# A minibinder on the loops of phosphoribosylaminoimidazole carboxylase

The binder covers a surface made mostly of loops, with a few strand residues alongside them, that mixes aromatic rings, prolines and charged side chains. This surface belongs to a bacterial phosphoribosylaminoimidazole carboxylase ATPase subunit, and the sequence used here may be only one domain of it.

Target sequence: MADITVKNLFDGIPESLAEEKIDGLLETSAFRVERIVSRGQASPPGYWYDQEEQEWVLLLSGSAGLKFFGQDALTILKPGDSLLIPAHARHRVEWTDPAQDTVWLAFFFSG

Starting binder, a helical protein of 81 residues: GLEEAKRAIEALLRGPPTFKGFQEVYEMLKKLGERELRAAYELVREMLRRASPSYPVSKRYARALLEAIEMLIEELREANQ

Structure prediction before any mutation:
């Protein structure tokens, strides 16, 4: 029988974070869940996400600005904000808060 | 040239990828012509098709490269109009 344990999404964040940290939390045939930790990282020039999956993302701490292709205004996220990113909606992370951890919880699913 | 870009693509997608690594590849791709960009596109597509637990490839970065290459090709075609 597998152990049932409590895990905290704010644990296990390194003091030094040169690149985003992405941890797989759960994966089934229907969906997967990732924790993403950013500390000032942003999508580099030319980098756009164009995903086969839909993504529901929740920002738990920090702050971030997302840019959707073809839109001038940034989508600004603060803790507690969530959004559904449709499959193939091209987007990128323009900035994340350099002064604190930005912790994201992302659900990816097809359909 | 193309061969250096191909090697960089393979290194990026077969190892733990980074945004810095993507940026380096992207700068190489910007210097290529359309025929070379299409060759790079096909390399990334082939790597993505071959991806498996025993031959891991970063799907996230591969898809990002495919998008970047498509946008670069589109830019070249618009500049020639």
């Amino acid at each position: 029988m597998a152990d049932i344990t409590v895990k905290n999404l704010f644990d296990g964040i390194p003091e030094s974070l040169a690149e985003e940290k992405i941890d797989g939390l759960l994966e089934t045939s229907a969906f997967r869940v990732e924790r993403i930790v950013s500390r000032g990282q942003a999508s580099p020039p030319g980098y756009w996400y164009d995903q086969e999956e839909q993504e529901w993302v929740l920002l738990l701490s920090g702050s971030a600005g997302l840019k959707f292709f073809g839109q001038d205004a940034l989508t600004i996220l603060k803790p507690g904000d969530s959004l559904l990113i449709p499959a193939h909606a091209r987007h990128r992370v323009e900035w994340t808060d350099p002064a604190q951890d930005t912790v994201w919880l992302a659900f990816f699913f097809s359909g | 040239g193309l061969e250096e870009a191909k090697r960089a693509i393979e290194a990026l997608l077969r190892g733990p990828p980074t945004f810095k690594g993507f940026q380096e590849v992207y700068e190489m791709l910007k210097k290529l012509g359309e025929r070379e960009l299409r060759a790079a596109y096909e390399l990334v597509r082939e790597m993505l098709r071959r991806a498996s637990p025993s031959y891991p490839v970063s799907k996230r970065y591969a898809r990002a490269l495919l998008e970047a290459i498509e946008m670069l090709i589109e830019e070249l075609r618009e500049a020639n109009q």

All structures and binding effects here come from computation, not from experiment. The designs form a ranked series of variants. Each is built on the best one so far, called the baseline, and is compared with it. Replacements are always in the binder.

## Helix 4 and the target's loops

Note on Ala64Ile: predicted binding goes down. The replacement puts a larger, branched side chain in place of a methyl group on helix 4. Neither this design nor the starting binder can be placed reliably on the target, so contacts cannot explain the difference. The binder keeps Ala64.

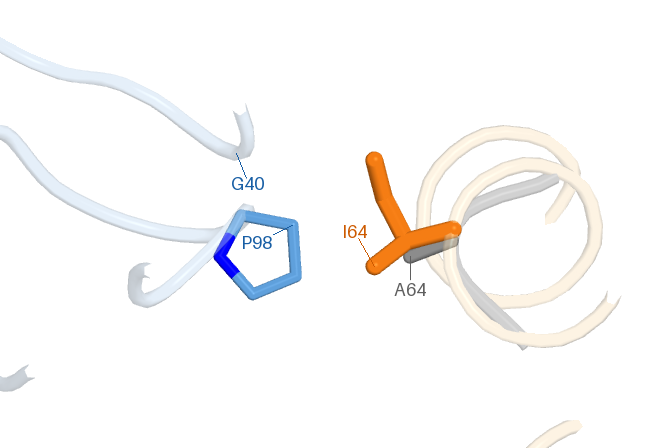
Ala64Ile, with the old binder laid onto the new pose, shows the old side chain in gray, the new one in orange, and target Gly40 and Pro98 in blue. These views use one predicted model apiece and draw its polar contacts as dashes; the text goes by what most predictions agree on, which may be fewer bonds.

The Tyr61His mutant is expected to bind the target far more avidly than the baseline. With tyrosine at this helix 4 position, the binder's placement is uncertain. With histidine it settles, and the new ring both lies against target Tyr47 and hydrogen-bonds to it. The shorter side chain plausibly offers a polar atom at a distance that tyrosine cannot match. This design becomes the baseline.

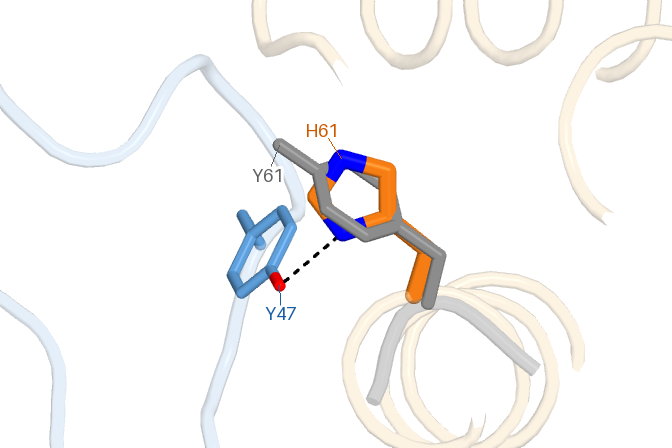
Tyr61His is shown beside target Tyr47.

## The start of helix 2

Model output for Lys20Ala: essentially unaltered binding to the target. Binder Lys20 makes a backbone hydrogen bond with target Glu19, whereas alanine only grazes that residue. The long, positive side chain seems to contribute little, even beside an acidic partner. The baseline keeps its lysine.

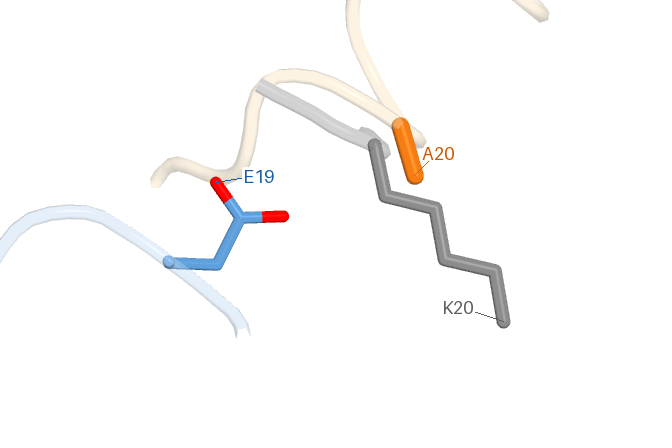
Lys20Ala is shown beside target Glu19.

Note on Phe19Trp: predicted binding goes down sharply. Binder Phe19 makes a backbone hydrogen bond with target Glu19 and nestles among target Glu20, Gln41, Ala42, Pro44 and Tyr47. Tryptophan keeps all of these and adds target Ser43, so the contacts alone do not explain the loss. The double ring may be too bulky for the site, and touching more residues need not mean fitting better.

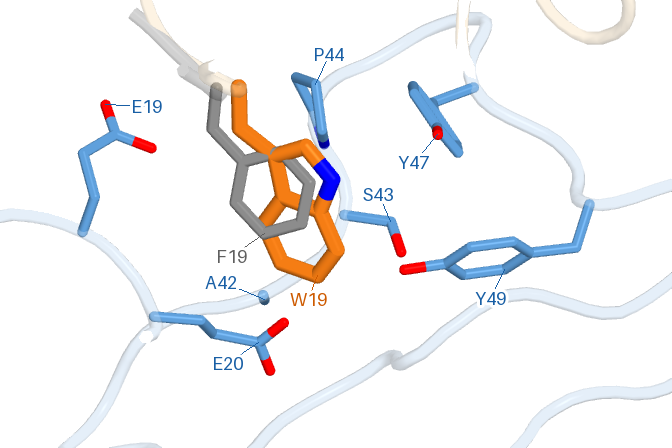
Phe19Trp is shown among target Glu19, Glu20, Ala42, Ser43, Pro44, Tyr47 and Tyr49.

## Around target Asp50 and Pro44

Model output for Arg63Asn + Glu78Arg: improved binding to the target. Both positions lie on helix 4. Binder Arg63 rests against target Glu52, while the shorter asparagine just brushes target Asp50. Position 78 has no lasting contact with either side chain. Elsewhere, binder Arg60 gains a backbone hydrogen bond with target Tyr47, which suggests that the helix seats itself better. The gain cannot be assigned to either replacement alone, and both enter the baseline.

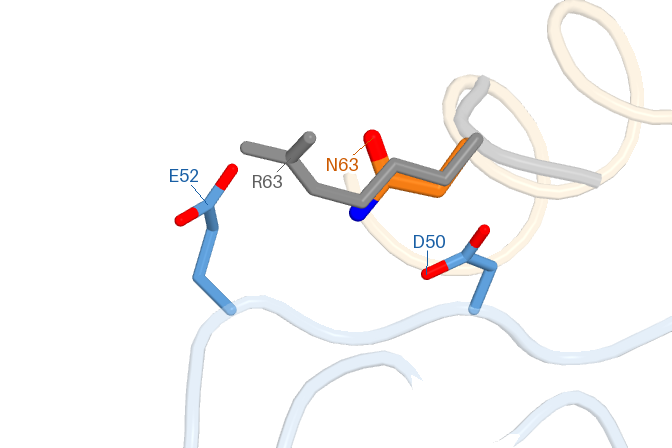
Arg63Asn is shown with target Asp50 and Glu52.

The Phe19Asn + Glu67Asp mutant is predicted to bind less avidly than the baseline. Asparagine preserves the backbone hydrogen bond with target Glu19, but of the ring's packing partners only target Pro44 remains. On helix 4, aspartate keeps the salt bridge that glutamate makes with target Arg90 and still holds a negative charge near target Asp50, which it now touches. Binder Glu70 also gains a salt bridge with that arginine. Lost ring packing is a likely cost, though the two replacements are not separated. Neither is kept.

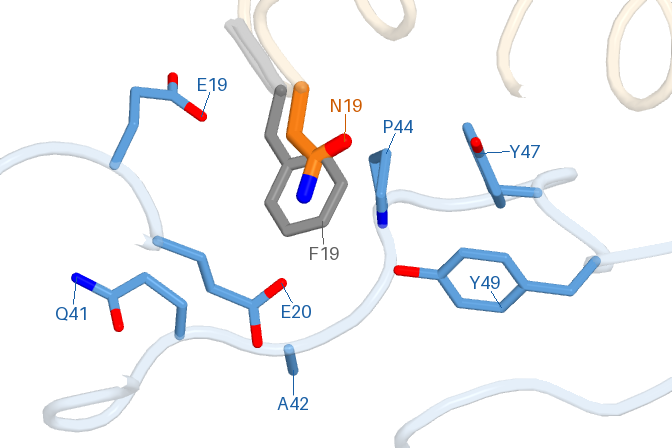
Phe19Asn is shown among target Glu19, Glu20, Gln41, Ala42, Pro44, Tyr47 and Tyr49.

## The neighborhood of target Tyr47

Model output for Phe22Asp: severely impaired binding to the target. Binder Phe22, on helix 2, covers target Pro44, Gly46 and Tyr47. With aspartate there, the binder no longer has a dependable placement. Proline and tyrosine rings offer a largely nonpolar surface, which probably cannot repay the cost of stripping water from a carboxylate.

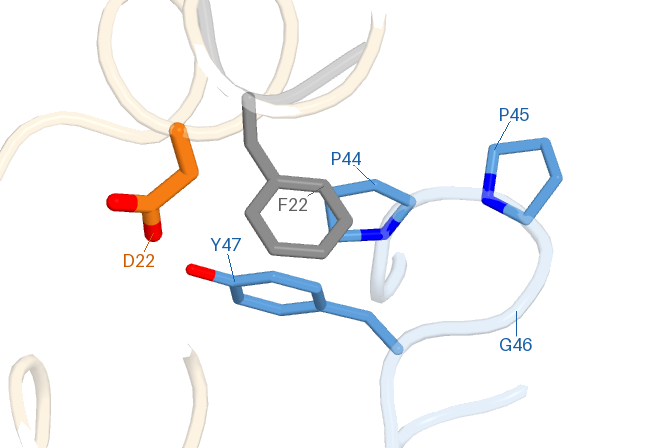
Phe22Asp is shown with target Pro44, Pro45, Gly46 and Tyr47.

Note on Ala64Leu: computed binding falls steeply. Binder Ala64 sits against target Tyr47, and leucine extends to target Trp48 and Tyr49 as well. Its neighbors, however, lose ground. Binder Phe22 parts from target Pro44, and binder Arg60 loses both its packing with target Ile22 and its backbone hydrogen bond with target Tyr47. The larger side chain appears to act as a wedge where alanine allows a close approach.

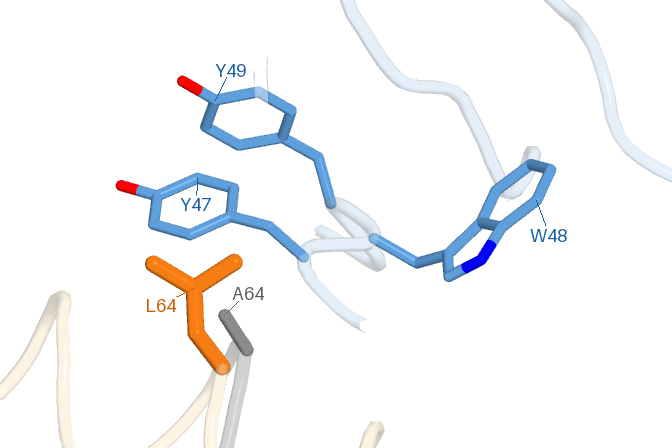
Ala64Leu is shown against target Tyr47, Trp48 and Tyr49.

The Ala68Ser mutant is expected to bind less avidly than the baseline. Alanine at this helix 4 position makes only glancing contact with target Gly46, and serine adds a hydrogen bond to that residue's backbone. The new bond does not account for a loss. One possibility is that it fails to compensate for the bonds to water that both partners give up.

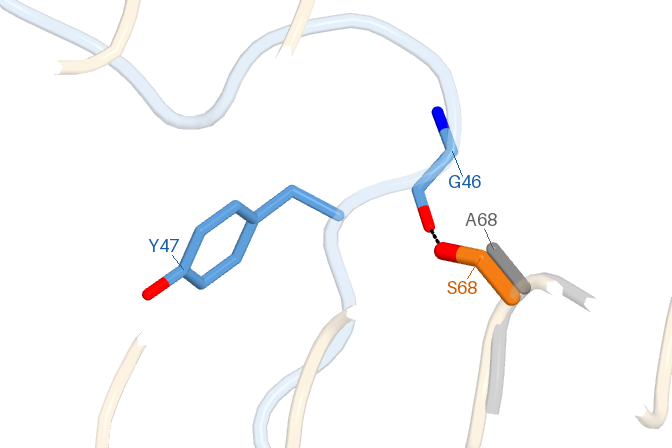
Ala68Ser is shown with target Gly46 and Tyr47.

Model output for Arg60Ile: greatly impaired binding to the target. From helix 4, binder Arg60 lies along target Ile22 and Tyr49, forms a salt bridge with target Glu34, and makes the backbone hydrogen bond with target Tyr47. The isoleucine design cannot be positioned with confidence. Arginine probably suits this site because it combines a long stem for packing with a charged tip, and isoleucine has neither the reach nor the charge.

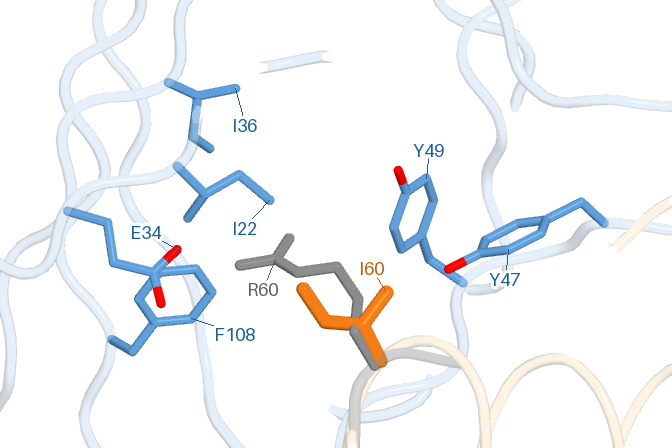
Arg60Ile, laid onto the earlier design's pose, is shown with target Ile22, Glu34, Ile36, Tyr47, Tyr49 and Phe108.

Note on Phe19Met + Tyr26Arg: predicted binding drops a long way. This design removes two aromatic rings from helix 2, the broadly packed Phe19 and Tyr26, which lies over target Pro45 and Gly46. No trustworthy arrangement of the complex emerges. Flexible side chains may be poor substitutes for flat rings on this loop, but the share of each replacement is unknown. The baseline keeps both rings.

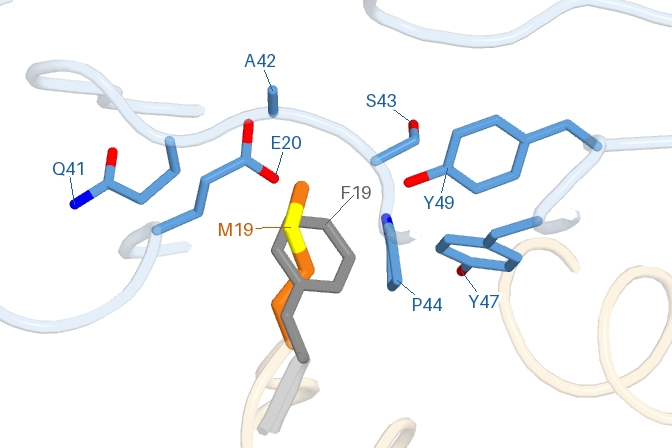
Phe19Met is shown among target Glu20, Gln41, Ala42, Ser43, Pro44, Tyr47 and Tyr49.

## The patch at target Trp48 and Arg90

The Glu67Val mutant is predicted to bind more avidly than the baseline. Binder Glu67 has mixed surroundings: it forms a salt bridge with target Arg90 but sits close to the like charge of target Asp50. Valine fits against both of those residues and target Trp48, while binder Glu70 takes up a salt bridge with the arginine. The likely benefit is that repulsion gives way to packing while the arginine still has a partner. Val67 joins the baseline.

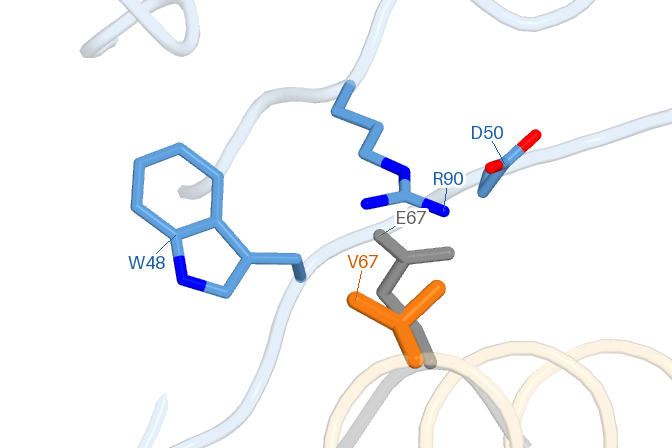
Glu67Val is shown with target Trp48, Asp50 and Arg90.

Model output for Met71Glu: binding to the target is about unchanged. Binder Met71, further along helix 4, touches target Trp48 and Phe69, and glutamate retains only the contact with Phe69. The position seems tolerant, perhaps because the glutamate's carbon chain can pack while its charge stays in water. Methionine remains in the baseline.

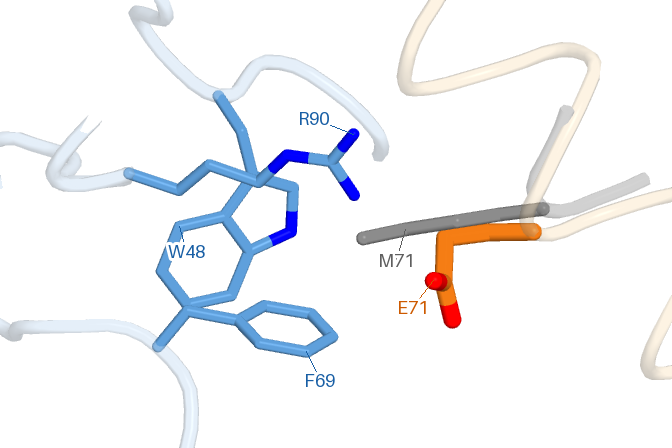
Met71Glu is shown with target Trp48, Phe69 and Arg90.

## Across the faces of helices 2 and 4

Note on Tyr26Ile: modelled binding goes down. The ring of binder Tyr26 rests on target Pro45 and Gly46, whereas isoleucine makes no persistent contact. Aromatic faces often pair well with proline and with the exposed backbone at glycine. Nonpolar character alone is apparently insufficient here without the ring's reach and shape.

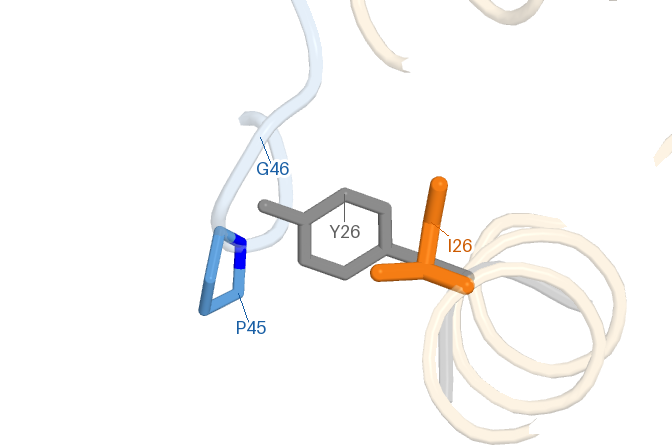
Tyr26Ile is shown with target Pro45 and Gly46.

The Val67Glu + Glu70His mutant is expected to bind far less avidly than the baseline. Glutamate at binder position 67 recovers its salt bridge with target Arg90, along with its unfavorable closeness to target Asp50. Histidine at position 70 gives up the other salt bridge and finds no stable partner. Binder Asn63 also loses the hydrogen bond it makes in the baseline to the backbone of target Asp50, and binder Met71 leaves target Phe69. Undoing a favorable replacement probably explains part of the loss, but the histidine's effect is not isolated.

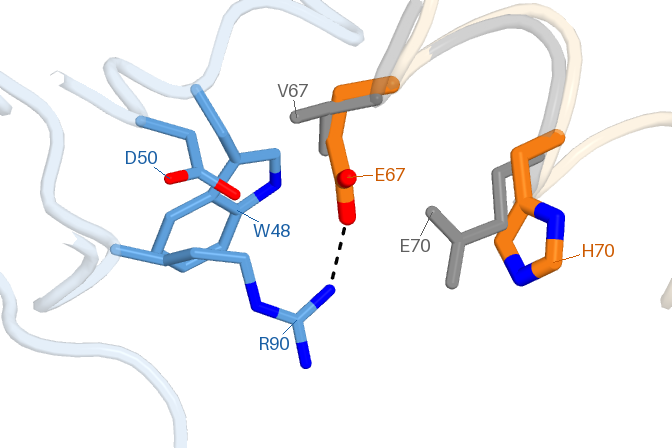
Val67Glu + Glu70His is shown with target Trp48, Asp50 and Arg90.

Model output for Phe19Leu + Glu70Phe: impaired binding to the target. Leucine holds the backbone hydrogen bond with target Glu19 and still meets target Glu20 and Pro44, but no longer packs against target Gln41, Ala42 or Tyr47. Phenylalanine at binder position 70 forfeits the salt bridge with target Arg90 and makes no lasting contact in return. Either loss, or both, could be responsible.

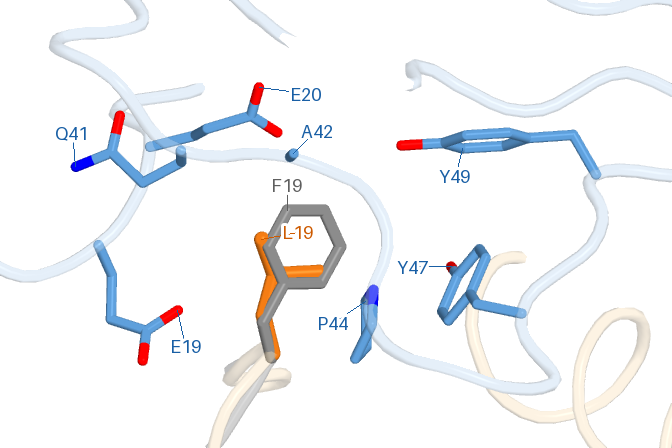
Phe19Leu is shown among target Glu19, Glu20, Gln41, Ala42, Pro44, Tyr47 and Tyr49.

Note on Phe22Asn: predicted binding weakens. Asparagine still touches target Tyr47 but lacks the ring's contacts with target Pro44 and Gly46, and binder Arg60 loses its backbone hydrogen bond with target Tyr47. Together with Phe22Asp, this suggests that the site needs a broad nonpolar face. The milder loss with asparagine fits the absence of a charge, although the two designs have different baselines.

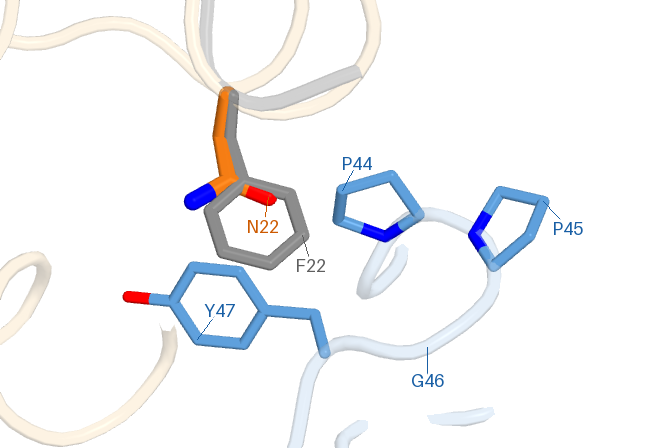
Phe22Asn is shown with target Pro44, Pro45, Gly46 and Tyr47.

The Glu70Ile mutant is predicted to bind less avidly than the baseline. Isoleucine cannot form the salt bridge with target Arg90 and has no steady hold on the target. Hydrogen bonds also disappear between binder Lys20 and target Glu19, and between binder Asn63 and target Asp50. Because position 70 changes alone here, this is the clearest evidence that its glutamate helps, presumably by pairing with the arginine.

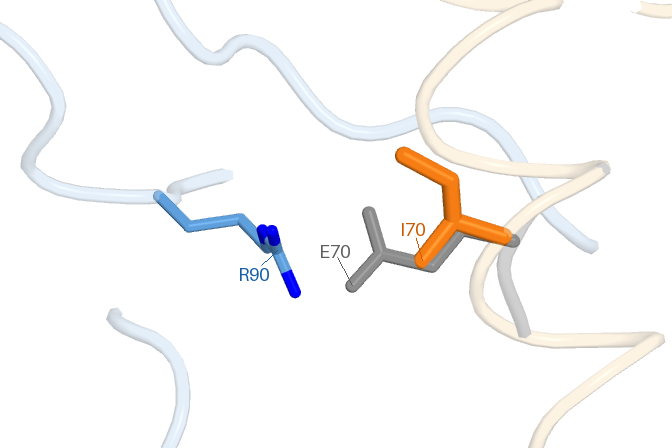
Glu70Ile is shown beside target Arg90.

Model output for Ala64Leu, now on the baseline carrying Val67: severely impaired binding to the target. Leucine again spreads from target Tyr47 onto target Trp48 and Tyr49. Binder Phe22 again loses target Pro44, and binder Arg60 loses its backbone hydrogen bond with target Tyr47, this time along with its packing on target Tyr49. A similar disturbance in two backgrounds strengthens the inference that this position has little spare room.

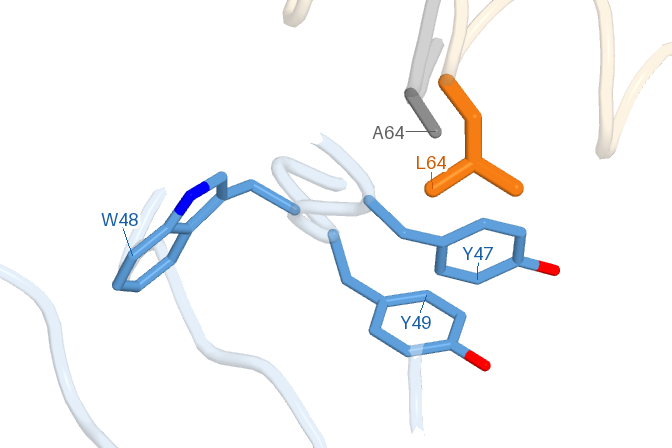
Ala64Leu is shown with target Tyr47, Trp48 and Tyr49.

## The whole interface

The best design of the series carries Tyr61His + Arg63Asn + Glu67Val + Glu78Arg. It is predicted to bind far better than the starting binder, and its interface is modelled with confidence.

Final sequence: GLEEAKRAIEALLRGPPTFKGFQEVYEMLKKLGERELRAAYELVREMLRRASPSYPVSKRHANALLVAIEMLIEELRRANQ

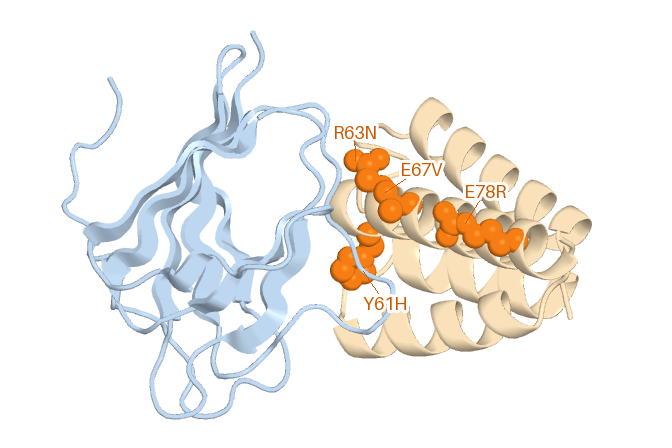
The final complex is shown with the target in pale blue, the binder in pale orange, and the side chains that differ from the start as orange spheres.

The predictions favor a binder that gathers two helices around the target loop containing Tyr47. On helix 2, they favor aromatic rings at binder positions 19, 22 and 26, lying against the target's stretch from Gln41 to Tyr47. Phenylalanine suits the first two and tyrosine the third. Every design that gives up one of these rings fares worse, as does the one that enlarges position 19 to tryptophan.

On helix 4, they favor arginine at binder position 60 to reach target Glu34, histidine at 61 to hydrogen-bond with target Tyr47, and small alanines at 64 and 68. A compact nonpolar residue suits position 67, beside target Trp48 and Asp50, with glutamate at 70 supplying the partner for target Arg90. Binder Asn63 and Arg78 are supported only as a pair, while positions 20 and 71 each tolerate the one replacement tried.

The predictions argue against bulk at binder position 64, a hydroxyl at 68, short polar side chains at 22, and a negative charge at 67 next to target Asp50. On this surface, an added contact appears worthwhile only when it suits its surroundings and leaves the rest of the interface seated.